Designing a minibinder for a Parapedobacter helix-turn-helix protein

The surface this binder covers combines short stretches of helix with an extended loop rich in proline, glycine and aspartate. It belongs to an HTH cro/C1-type domain-containing protein from Parapedobacter, and the sequence used here may represent a single domain.

Target sequence: MAKITRLSLFIINRAKFRRLVKGWSAERVSLEMKLSRGYVAMMERGYLSTQYNTHEYPNLAKALDWTVADLLPPADWDLGDGTKVEKKVLSLANPEDMRLVLEGMIEDGYFDEPKSLLETVKHLYIDREGKEMERQVLERVLEELVKEDKLQKKEGYLKK

Starting binder, 63 residues: MDDDQIREILSLLAVVPEFQDSPEYRRAKRRVRRMVDSGESYDRALRYAIRVAKAAEREARRR

Modelled complex:
């Protein structure tokens, strides 16, 4: 796994979080930035030390329908001493990360209308072959949110 | 603080294009360099640069 600064990792995960909440592919964000189709996907690969250059932050934020301030860490975020850390990119195979994204989708209004499991799978780009673990994690976390009364299950999932 | 860390911090001050042409930007750059020279921590200098970048963006959007 590659190593990068805590700031760079925060920006990568912040951008990935936002695009997933909005249902945007890495390719779409790359194209909105007017860069190659693979640009964002390369930033999100944990085995590559690629990171967003700071001069791209305005372009990235604009592509995400966010301000630069929305991308930047809050005042209390642990930025460390500048040593590089493992590039642990947000992963929908991780239940904690899936929950974070789903809570963001609730807050963004995605579940204001009922959504089927298939619609949600497609929104997150985990309908493709090889994403079986991510789909299982999605189902598990959706059921947890229903048990916590943050969603209700009808013919789909709807914000409670 | 090494040269890559200093460049990262200084780059954040320039993230708002309108700010780069201002006296406030030049003052912020000098402040960062003084923090480095006085032995301020990476964390403290980086937080300062982030705070400045956010403030510069707010100002640019008001105009």
């Amino acid at each position: 796994m590659a190593k990068i600064t805590r700031l760079s990792l925060f920006i990568i995960n912040r951008a990935k979080f936002r695009r997933l909440v909005k249902g945007w592919s890495a390719e779409r964000v790359s194209l909105e930035m007017k860069l190659s189709r693979g640009y964002v996907a390369m930033m999100e690969r944990g085995y590559l030390s690629t990171q967003y250059n700071t001069h791209e932050y305005p372009n990235l934020a604009k592509a995400l329908d966010w301000t630069v301030a929305d991308l930047l860490p809050p005042a209390d975020w642990d930025l460390g001493d500048g040593t590089k850390v493992e590039k642990k990119v947000l992963s929908l195979a991780n239940p904690e990360d899936m929950r974070l994204v789903l809570e963001g989708m609730i807050e963004d209004g995605y579940f204001d209308e009922p959504k089927s499991l298939l619609e949600t799978v497609k929104h997150l780009y985990i309908d493709r072959e090889g994403k079986e673990m991510e789909r299982q994690v999605l189902e598990r976390v959706l059921e947890e949110l229903v048990k916590e009364d943050k969603l209700q299950k009808k013919e789909g999932y709807l914000k409670k | 603080m090494d040269d890559d860390q200093i460049r990262e911090i200084l780059s954040l001050l320039a993230v708002v294009p309108e700010f780069q042409d201002s006296p406030e930007y030049r003052r912020a750059k000098r402040r960062v360099r003084r923090m480095v020279d006085s032995g301020e921590s990476y964390d403290r200098a980086l937080r300062y640069a982030i705070r400045v970048a956010k403030a510069a963006e707010r100002e640019a959007r008001r105009r």

Every structure and every effect on binding described here comes from computational prediction, not measurement. Each candidate is built on the best design so far, called the template, and compared with it. Substituted residues always belong to the binder, and the residues they touch belong to the target. The starting binder, our first template, meets the target through its first and fourth helices.

1. The first candidate combines Glu8→Asn and Glu57→Arg. Binder Glu8 rests against target Leu7, while Glu57 touches Thr67 and Val68 and hydrogen-bonds to the backbone of Val68 and Ala69. Together, the substitutions are a large setback for predicted binding, and no reliable complex emerges. Arginine cannot accept hydrogen bonds as glutamate does, which may matter here, though Asn8 could also contribute.

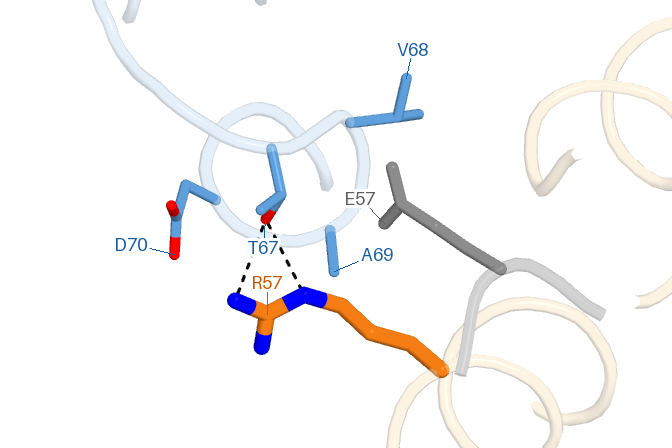
Glu57→Arg beside target Thr67, Val68, Ala69 and Asp70, with the old side chain gray, the new one orange and target residues blue. In every panel, a dashed line is a polar contact in that particular model; only those that persist from model to model count as bonds in the text.

2. Next come Glu8→Gln, Leu46→Met and Ile50→Lys. Binder Glu8 and Leu46 both touch target Leu7, Leu46 also reaches Leu79, and Ile50 lies on Leu72 and Pro73. In this variant, the predicted hold on the target is far weaker. The binder's placement becomes uncertain, and a charged lysine facing nonpolar side chains is a plausible cause.

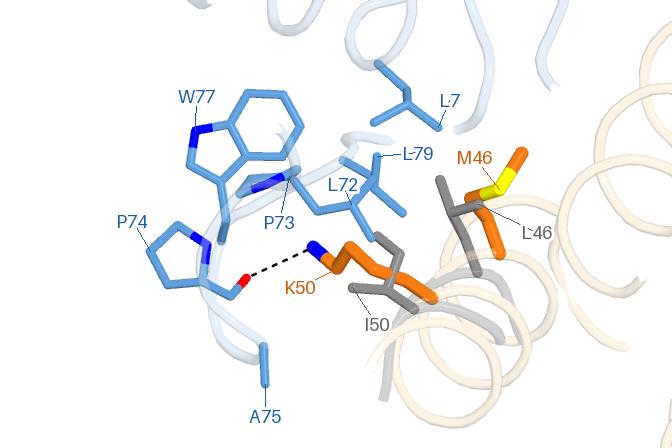
Ile50→Lys and Leu46→Met near target Leu7, Leu72, Pro73 and Leu79.

3. This candidate carries Leu46→Glu, Arg47→Phe and Lys54→Pro. Leu46 contacts target Leu7 and Leu79, and Arg47 hydrogen-bonds to the backbone of Ala75 and Trp77. Lys54 lies along Ala69 and Leu72 and bonds to the Pro73 backbone. With these in place, the binder is expected to bind much worse, with no dependable binding geometry. Any of them could be responsible: glutamate brings charge to a greasy patch, phenylalanine lacks side-chain hydrogen-bond donors, and proline tends to break helices.

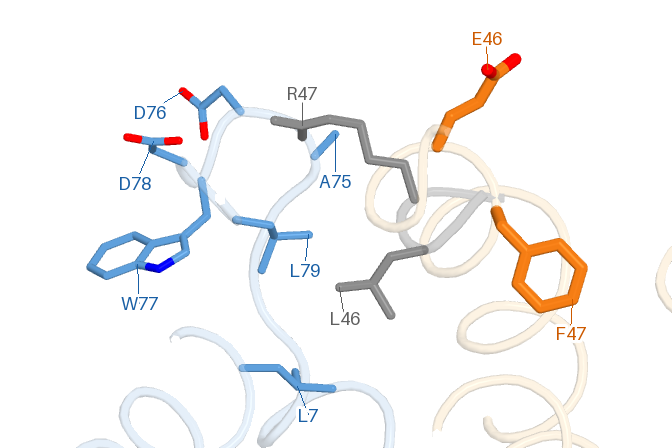
Arg47→Phe and Leu46→Glu laid onto the template's pose, near target Leu7, Ala75, Trp77 and Leu79.

4. Leu12→Asn is paired with Arg47→Phe. Binder Leu12 sits against target Thr54 and Tyr57, and Arg47 bonds to the loop backbone at Ala75 and Trp77. The predicted verdict is a heavy loss. The complex is too uncertain to interpret, but the pair probably sacrifices both nonpolar packing and hydrogen bonds.

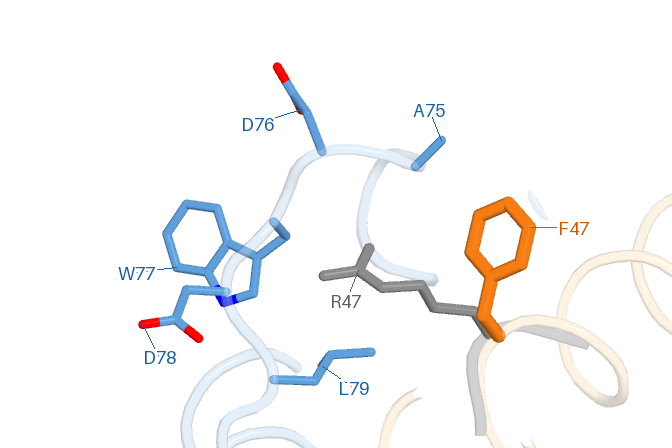
Arg47→Phe laid onto the template's pose, beside the target loop from Ala75 to Leu79.

5. Glu8→Met and Arg61→Tyr replace residues that touch target Leu7 and Thr67, respectively. Introduced into the template, they are a neutral change for predicted binding. Each new side chain keeps its predecessor's contact, suggesting that neither charge is essential at this stage. The template stays as it is.

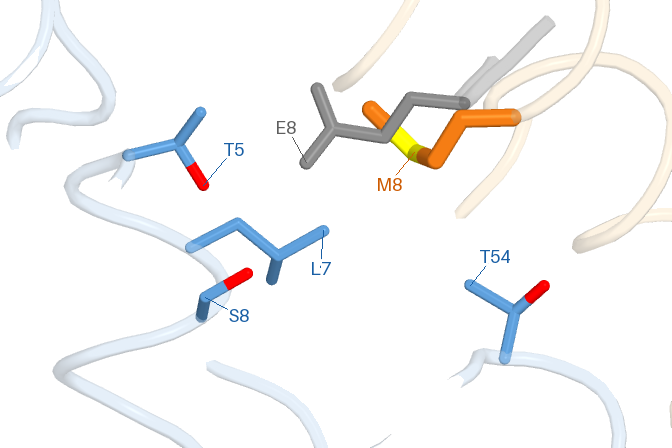
Glu8→Met near target Thr5, Leu7, Ser8 and Thr54.

6. Here Leu12→Tyr accompanies Glu57→Arg. Leu12 contacts target Thr54 and Tyr57, while Glu57 touches Thr67 and bonds to the backbone of Val68 and Ala69. The variant's computed hold is much weaker, and it finds no convincing position on the target. Arg57 is shared with candidate 1, which raises suspicion, but the bulkier Tyr12 may also fit poorly.

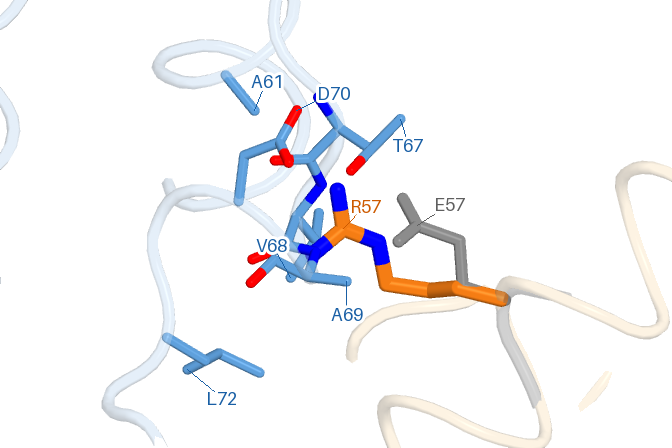
Glu57→Arg laid onto the template's pose, near target Thr67, Val68, Ala69 and Asp70.

7. The substitutions are Arg7→Gln, Ser11→Asn and Glu57→Ser. Binder Arg7 has no lasting target contact, Ser11 touches Thr54, and Glu57 bonds to the backbone of Val68 and Ala69. This binder is predicted to bind better and becomes the template. Gln7 makes no steady contact, Asn11 stays on Thr54, and Ser57 preserves the backbone bonds while nestling against both residues. Binder Ile50 loses target Leu72, however, and Arg61 loses Thr67. The contacts do not clearly explain the gain.

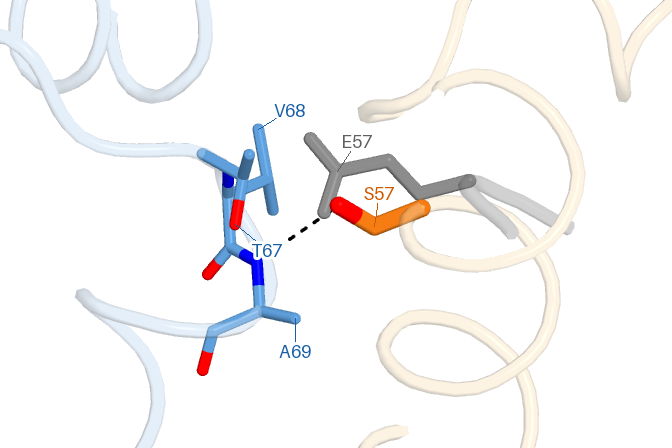
Glu57→Ser beside target Thr67, Val68 and Ala69.

8. Leu12→Thr comes with Tyr42→Asp. In the new template, Leu12 touches target Leu7, Thr54 and Tyr57, and Tyr42 lies over Asp81 and Gly82. The computed verdict is a large loss. Thr12 only grazes Leu7, Asp42 has no stable partner, and binder Arg47 loses its bond to Ala75. New backbone bonds from binder Lys54 do not compensate. Both replacements are probably too short, and Asp42 may also be repelled by the acidic loop.

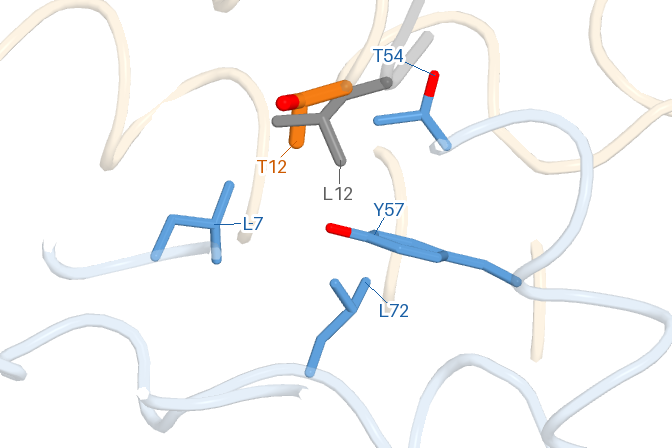
Leu12→Thr near target Leu7, Thr54, Tyr57 and Leu72.

9. This candidate introduces Asp43→Gln and Ala45→Val. Asp43 just brushes target Leu79 and Gly80, and Ala45 makes no steady contact. The pair improves predicted binding and is carried forward. Gln43 hydrogen-bonds to the backbone of Leu79 and Gly80 and leans on Leu79, which binder Ile50 now reaches too. A longer, neutral amide plausibly suits this acidic loop better than aspartate. Val45 remains off the interface, though it could help indirectly.

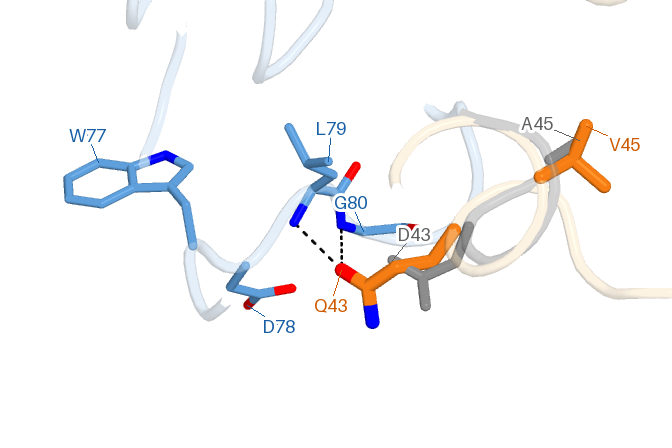
Asp43→Gln and Ala45→Val, shown with target Trp77, Asp78, Leu79 and Gly80.

10. Glu8→Asp and Tyr42→Leu follow. Glu8 now lightly touches target Ser8 and Thr54, while Tyr42 covers Asp81 and Gly82. In this variant, the modelled hold is weaker. Asp8 has no steady contact, and Leu42 keeps Asp81 but loses Gly82. A broad, flat ring may cover the glycine-containing loop better than a branched side chain.

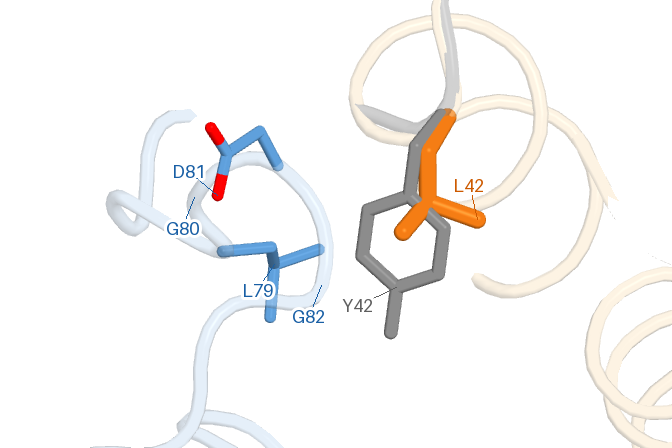
Tyr42→Leu beside target Leu79, Gly80, Asp81 and Gly82.

11. Val15→Arg is combined with Tyr42→His. Val15 sits against target Thr54, Tyr57 and Pro58, and Tyr42 against Asp81 and Gly82. With both substitutions, the binder is expected to bind far worse, and its position cannot be assigned reliably. A long, charged arginine probably fits valine's compact site badly, and histidine may cover less of the loop.

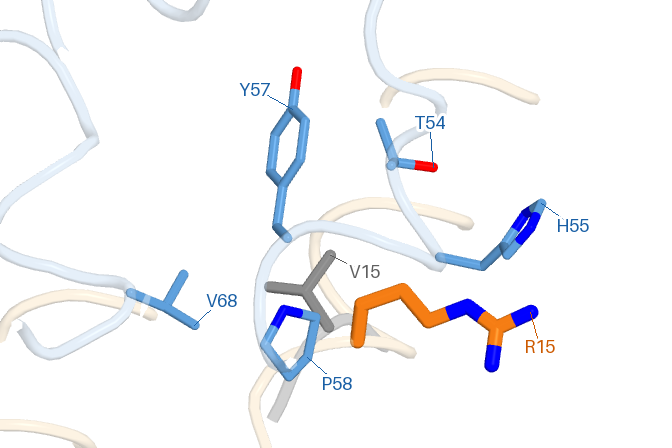
Val15→Arg near target Thr54, Tyr57, Pro58 and Val68.

12. The next pair is Leu12→Phe and Lys54→Glu. Leu12 touches target Tyr57, while Lys54 runs along Ala69 and Leu72 and bonds to the Pro73 backbone. The prediction is a substantial loss. Phe12 adds contacts with Leu7 and Leu72, but Glu54 only skims Ala69 and Leu72 and loses the hydrogen bond. Glutamate cannot donate to a backbone carbonyl, a likely cost, although the ring at position 12 may also be awkward.

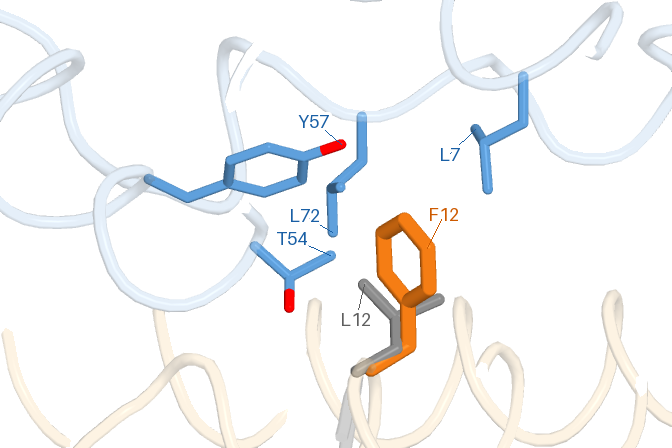
Leu12→Phe among target Leu7, Thr54, Tyr57 and Leu72.

13. Arg47→Tyr and Ser57→Leu alter two residues that bond to the target backbone, Arg47 at Ala75 and Trp77, and Ser57 at Val68 and Ala69. The combination is a major setback for predicted binding, leaving no trustworthy complex. Leucine's side chain cannot hydrogen-bond, and tyrosine is unlikely to reproduce arginine's array of donors, so both anchors may be lost.

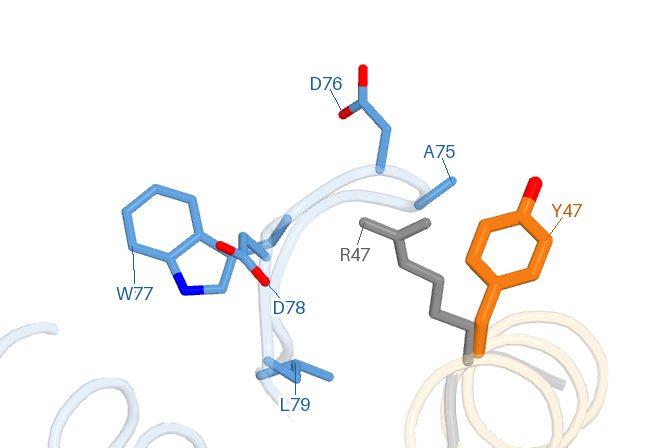
Arg47→Tyr beside the target loop from Ala75 to Leu79.

14. This candidate makes Leu12→Ile and Val16→Ile. Leu12 contacts target Tyr57, and Val16, in a binder loop, only just reaches Val68. The variant's predicted hold is stronger, and it becomes the template. Ile12 shifts to target Leu7, Ile16 and binder Val15 both settle against Val68, and binder Glu8 gains a hydrogen bond to Thr5. Modest reshaping that stays nonpolar seems to improve the fit, though the credit cannot be divided.

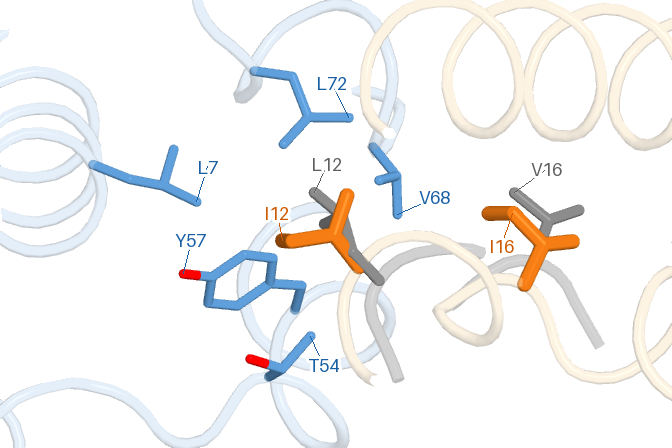
Leu12→Ile and Val16→Ile near target Leu7, Tyr57, Val68 and Leu72.

15. Gln43→Asn and Ser57→Asp change the residues bonded to the target backbone at Leu79 and Gly80, and at Val68 and Ala69, respectively. With them in place, the binder is expected to bind about as well, and the template is kept. Asn43 retains the bond to Leu79 and Asp57 the bond to Ala69, while the other bonds go, as does that from binder Arg47 to Ala75. Similar polar groups apparently suffice.

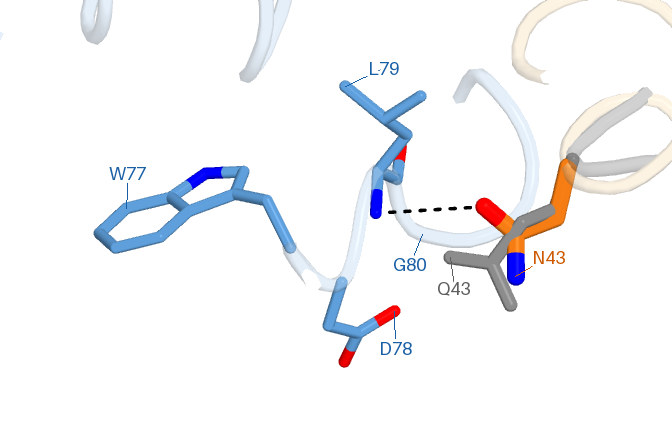
Gln43→Asn beside target Trp77, Asp78, Leu79 and Gly80.

16. Here the substitutions are Tyr42→Glu, Lys54→Arg and Arg61→Phe. Tyr42 spans target Gly80 to Gly82, Lys54 touches Ala69 and Leu72 and bonds to Pro73, and Arg61 rests on Thr67. The predicted verdict is a severe loss. Arg54 keeps Leu72 and the Pro73 bond, and Phe61 keeps Thr67, but Glu42 makes no lasting contact. Binder Glu8 and Asn11 also lose their partners. Replacing the ring with an acid near target Asp81 is the likeliest cause, echoing candidate 8.

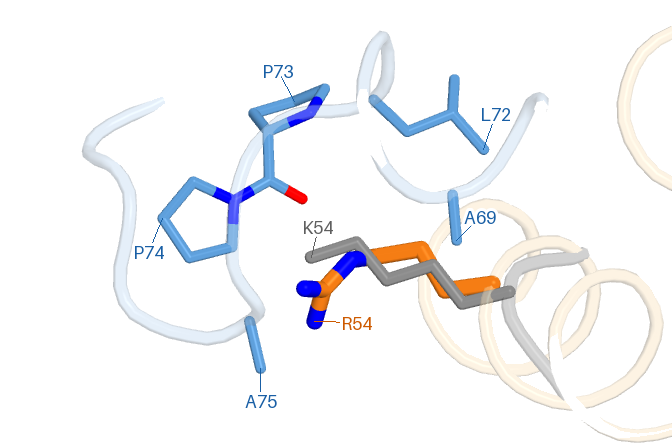
Lys54→Arg near target Ala69, Leu72 and Pro73.

17. Glu8→Ile, Val15→Trp and Leu46→Phe are introduced together. Glu8 bonds to target Thr5, Val15 touches Thr54, Tyr57 and Val68, and Leu46 contacts Leu7 and Leu79. They are a large setback for computed binding. Trp15 adds Pro58, Leu72 and a backbone bond to Thr54, and Phe46 adds Pro73 and Trp77. However, Ile8 loses Thr5, and binder Asn11, Ile12 and Ile16 lose their contacts. The large rings may prop the first helix away from the target.

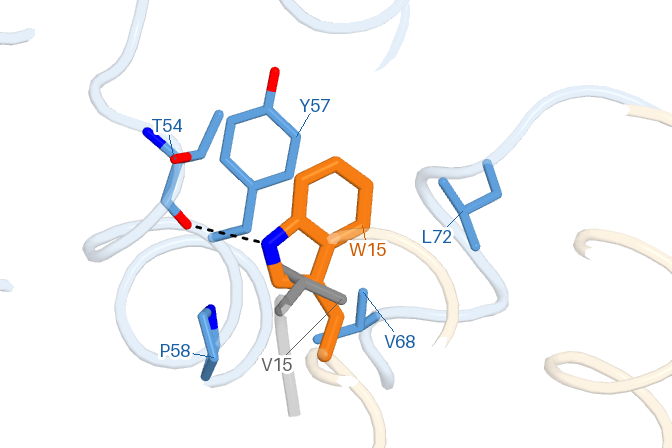
Val15→Trp among target Thr54, Tyr57, Pro58, Val68 and Leu72.

18. Ile6→Ala is paired with Ser57→Glu. Binder Ile6 has no steady target contact, and Ser57 bonds to the backbone of Val68 and Ala69. In this variant, the predicted hold is essentially unchanged, so the template stays. Ala6 remains off the interface, while Glu57 keeps both bonds and touches Thr67 again. Restoring glutamate at no evident cost cautions against crediting serine alone for candidate 7.

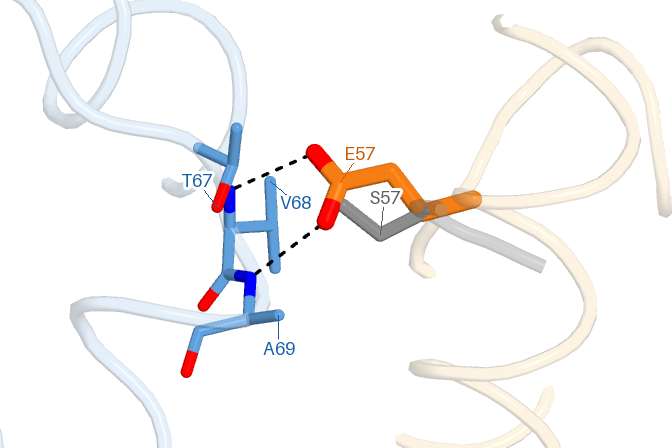
Ser57→Glu beside target Thr67, Val68 and Ala69.

The best design is candidate 14, which carries Arg7→Gln, Ser11→Asn, Leu12→Ile, Val16→Ile, Asp43→Gln, Ala45→Val and Glu57→Ser. It is predicted to bind far better than the starting binder, with a confidently modelled interface.

Final sequence: MDDDQIQEILNILAVIPEFQDSPEYRRAKRRVRRMVDSGESYQRVLRYAIRVAKAASREARRR

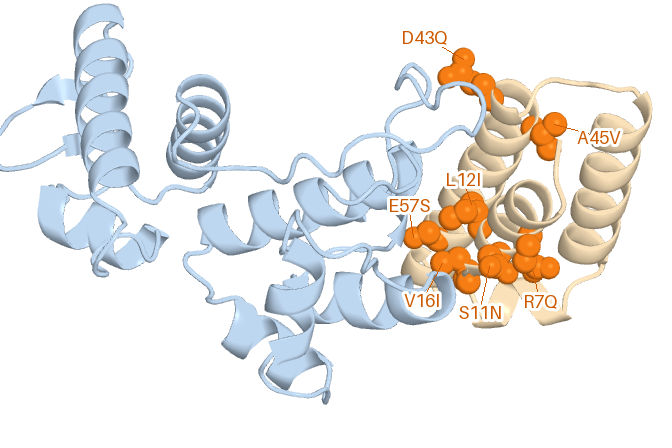
The final complex, with the target pale blue, the binder pale orange and side chains that differ from the start shown as orange spheres.

Since every candidate changes several residues, preferences at single positions remain inferences. The predictions favor a nonpolar core of moderately sized side chains. Binder Ile12, Val15 and Ile16 cover target Leu7, Thr54, Tyr57 and Val68, while Leu46 and Ile50 cover Leu7, Leu72, Pro73 and Leu79. Candidates placing charges or aromatic rings in this core are predicted to bind much worse, even when they add contacts.

Around the core, the predictions favor side chains that hydrogen-bond to the target's backbone: an amide at binder position 43 for Leu79, arginine at 47 for Ala75 and Trp77, a long donor such as lysine at 54 for Pro73, and serine, aspartate or glutamate at 57 for Val68 and Ala69. Positions 8 and 61 appear more tolerant. They also favor keeping Tyr42 over target Gly80 to Gly82, and avoiding acids at binder positions 42 and 54, aromatics at 47, and arginine or leucine at 57.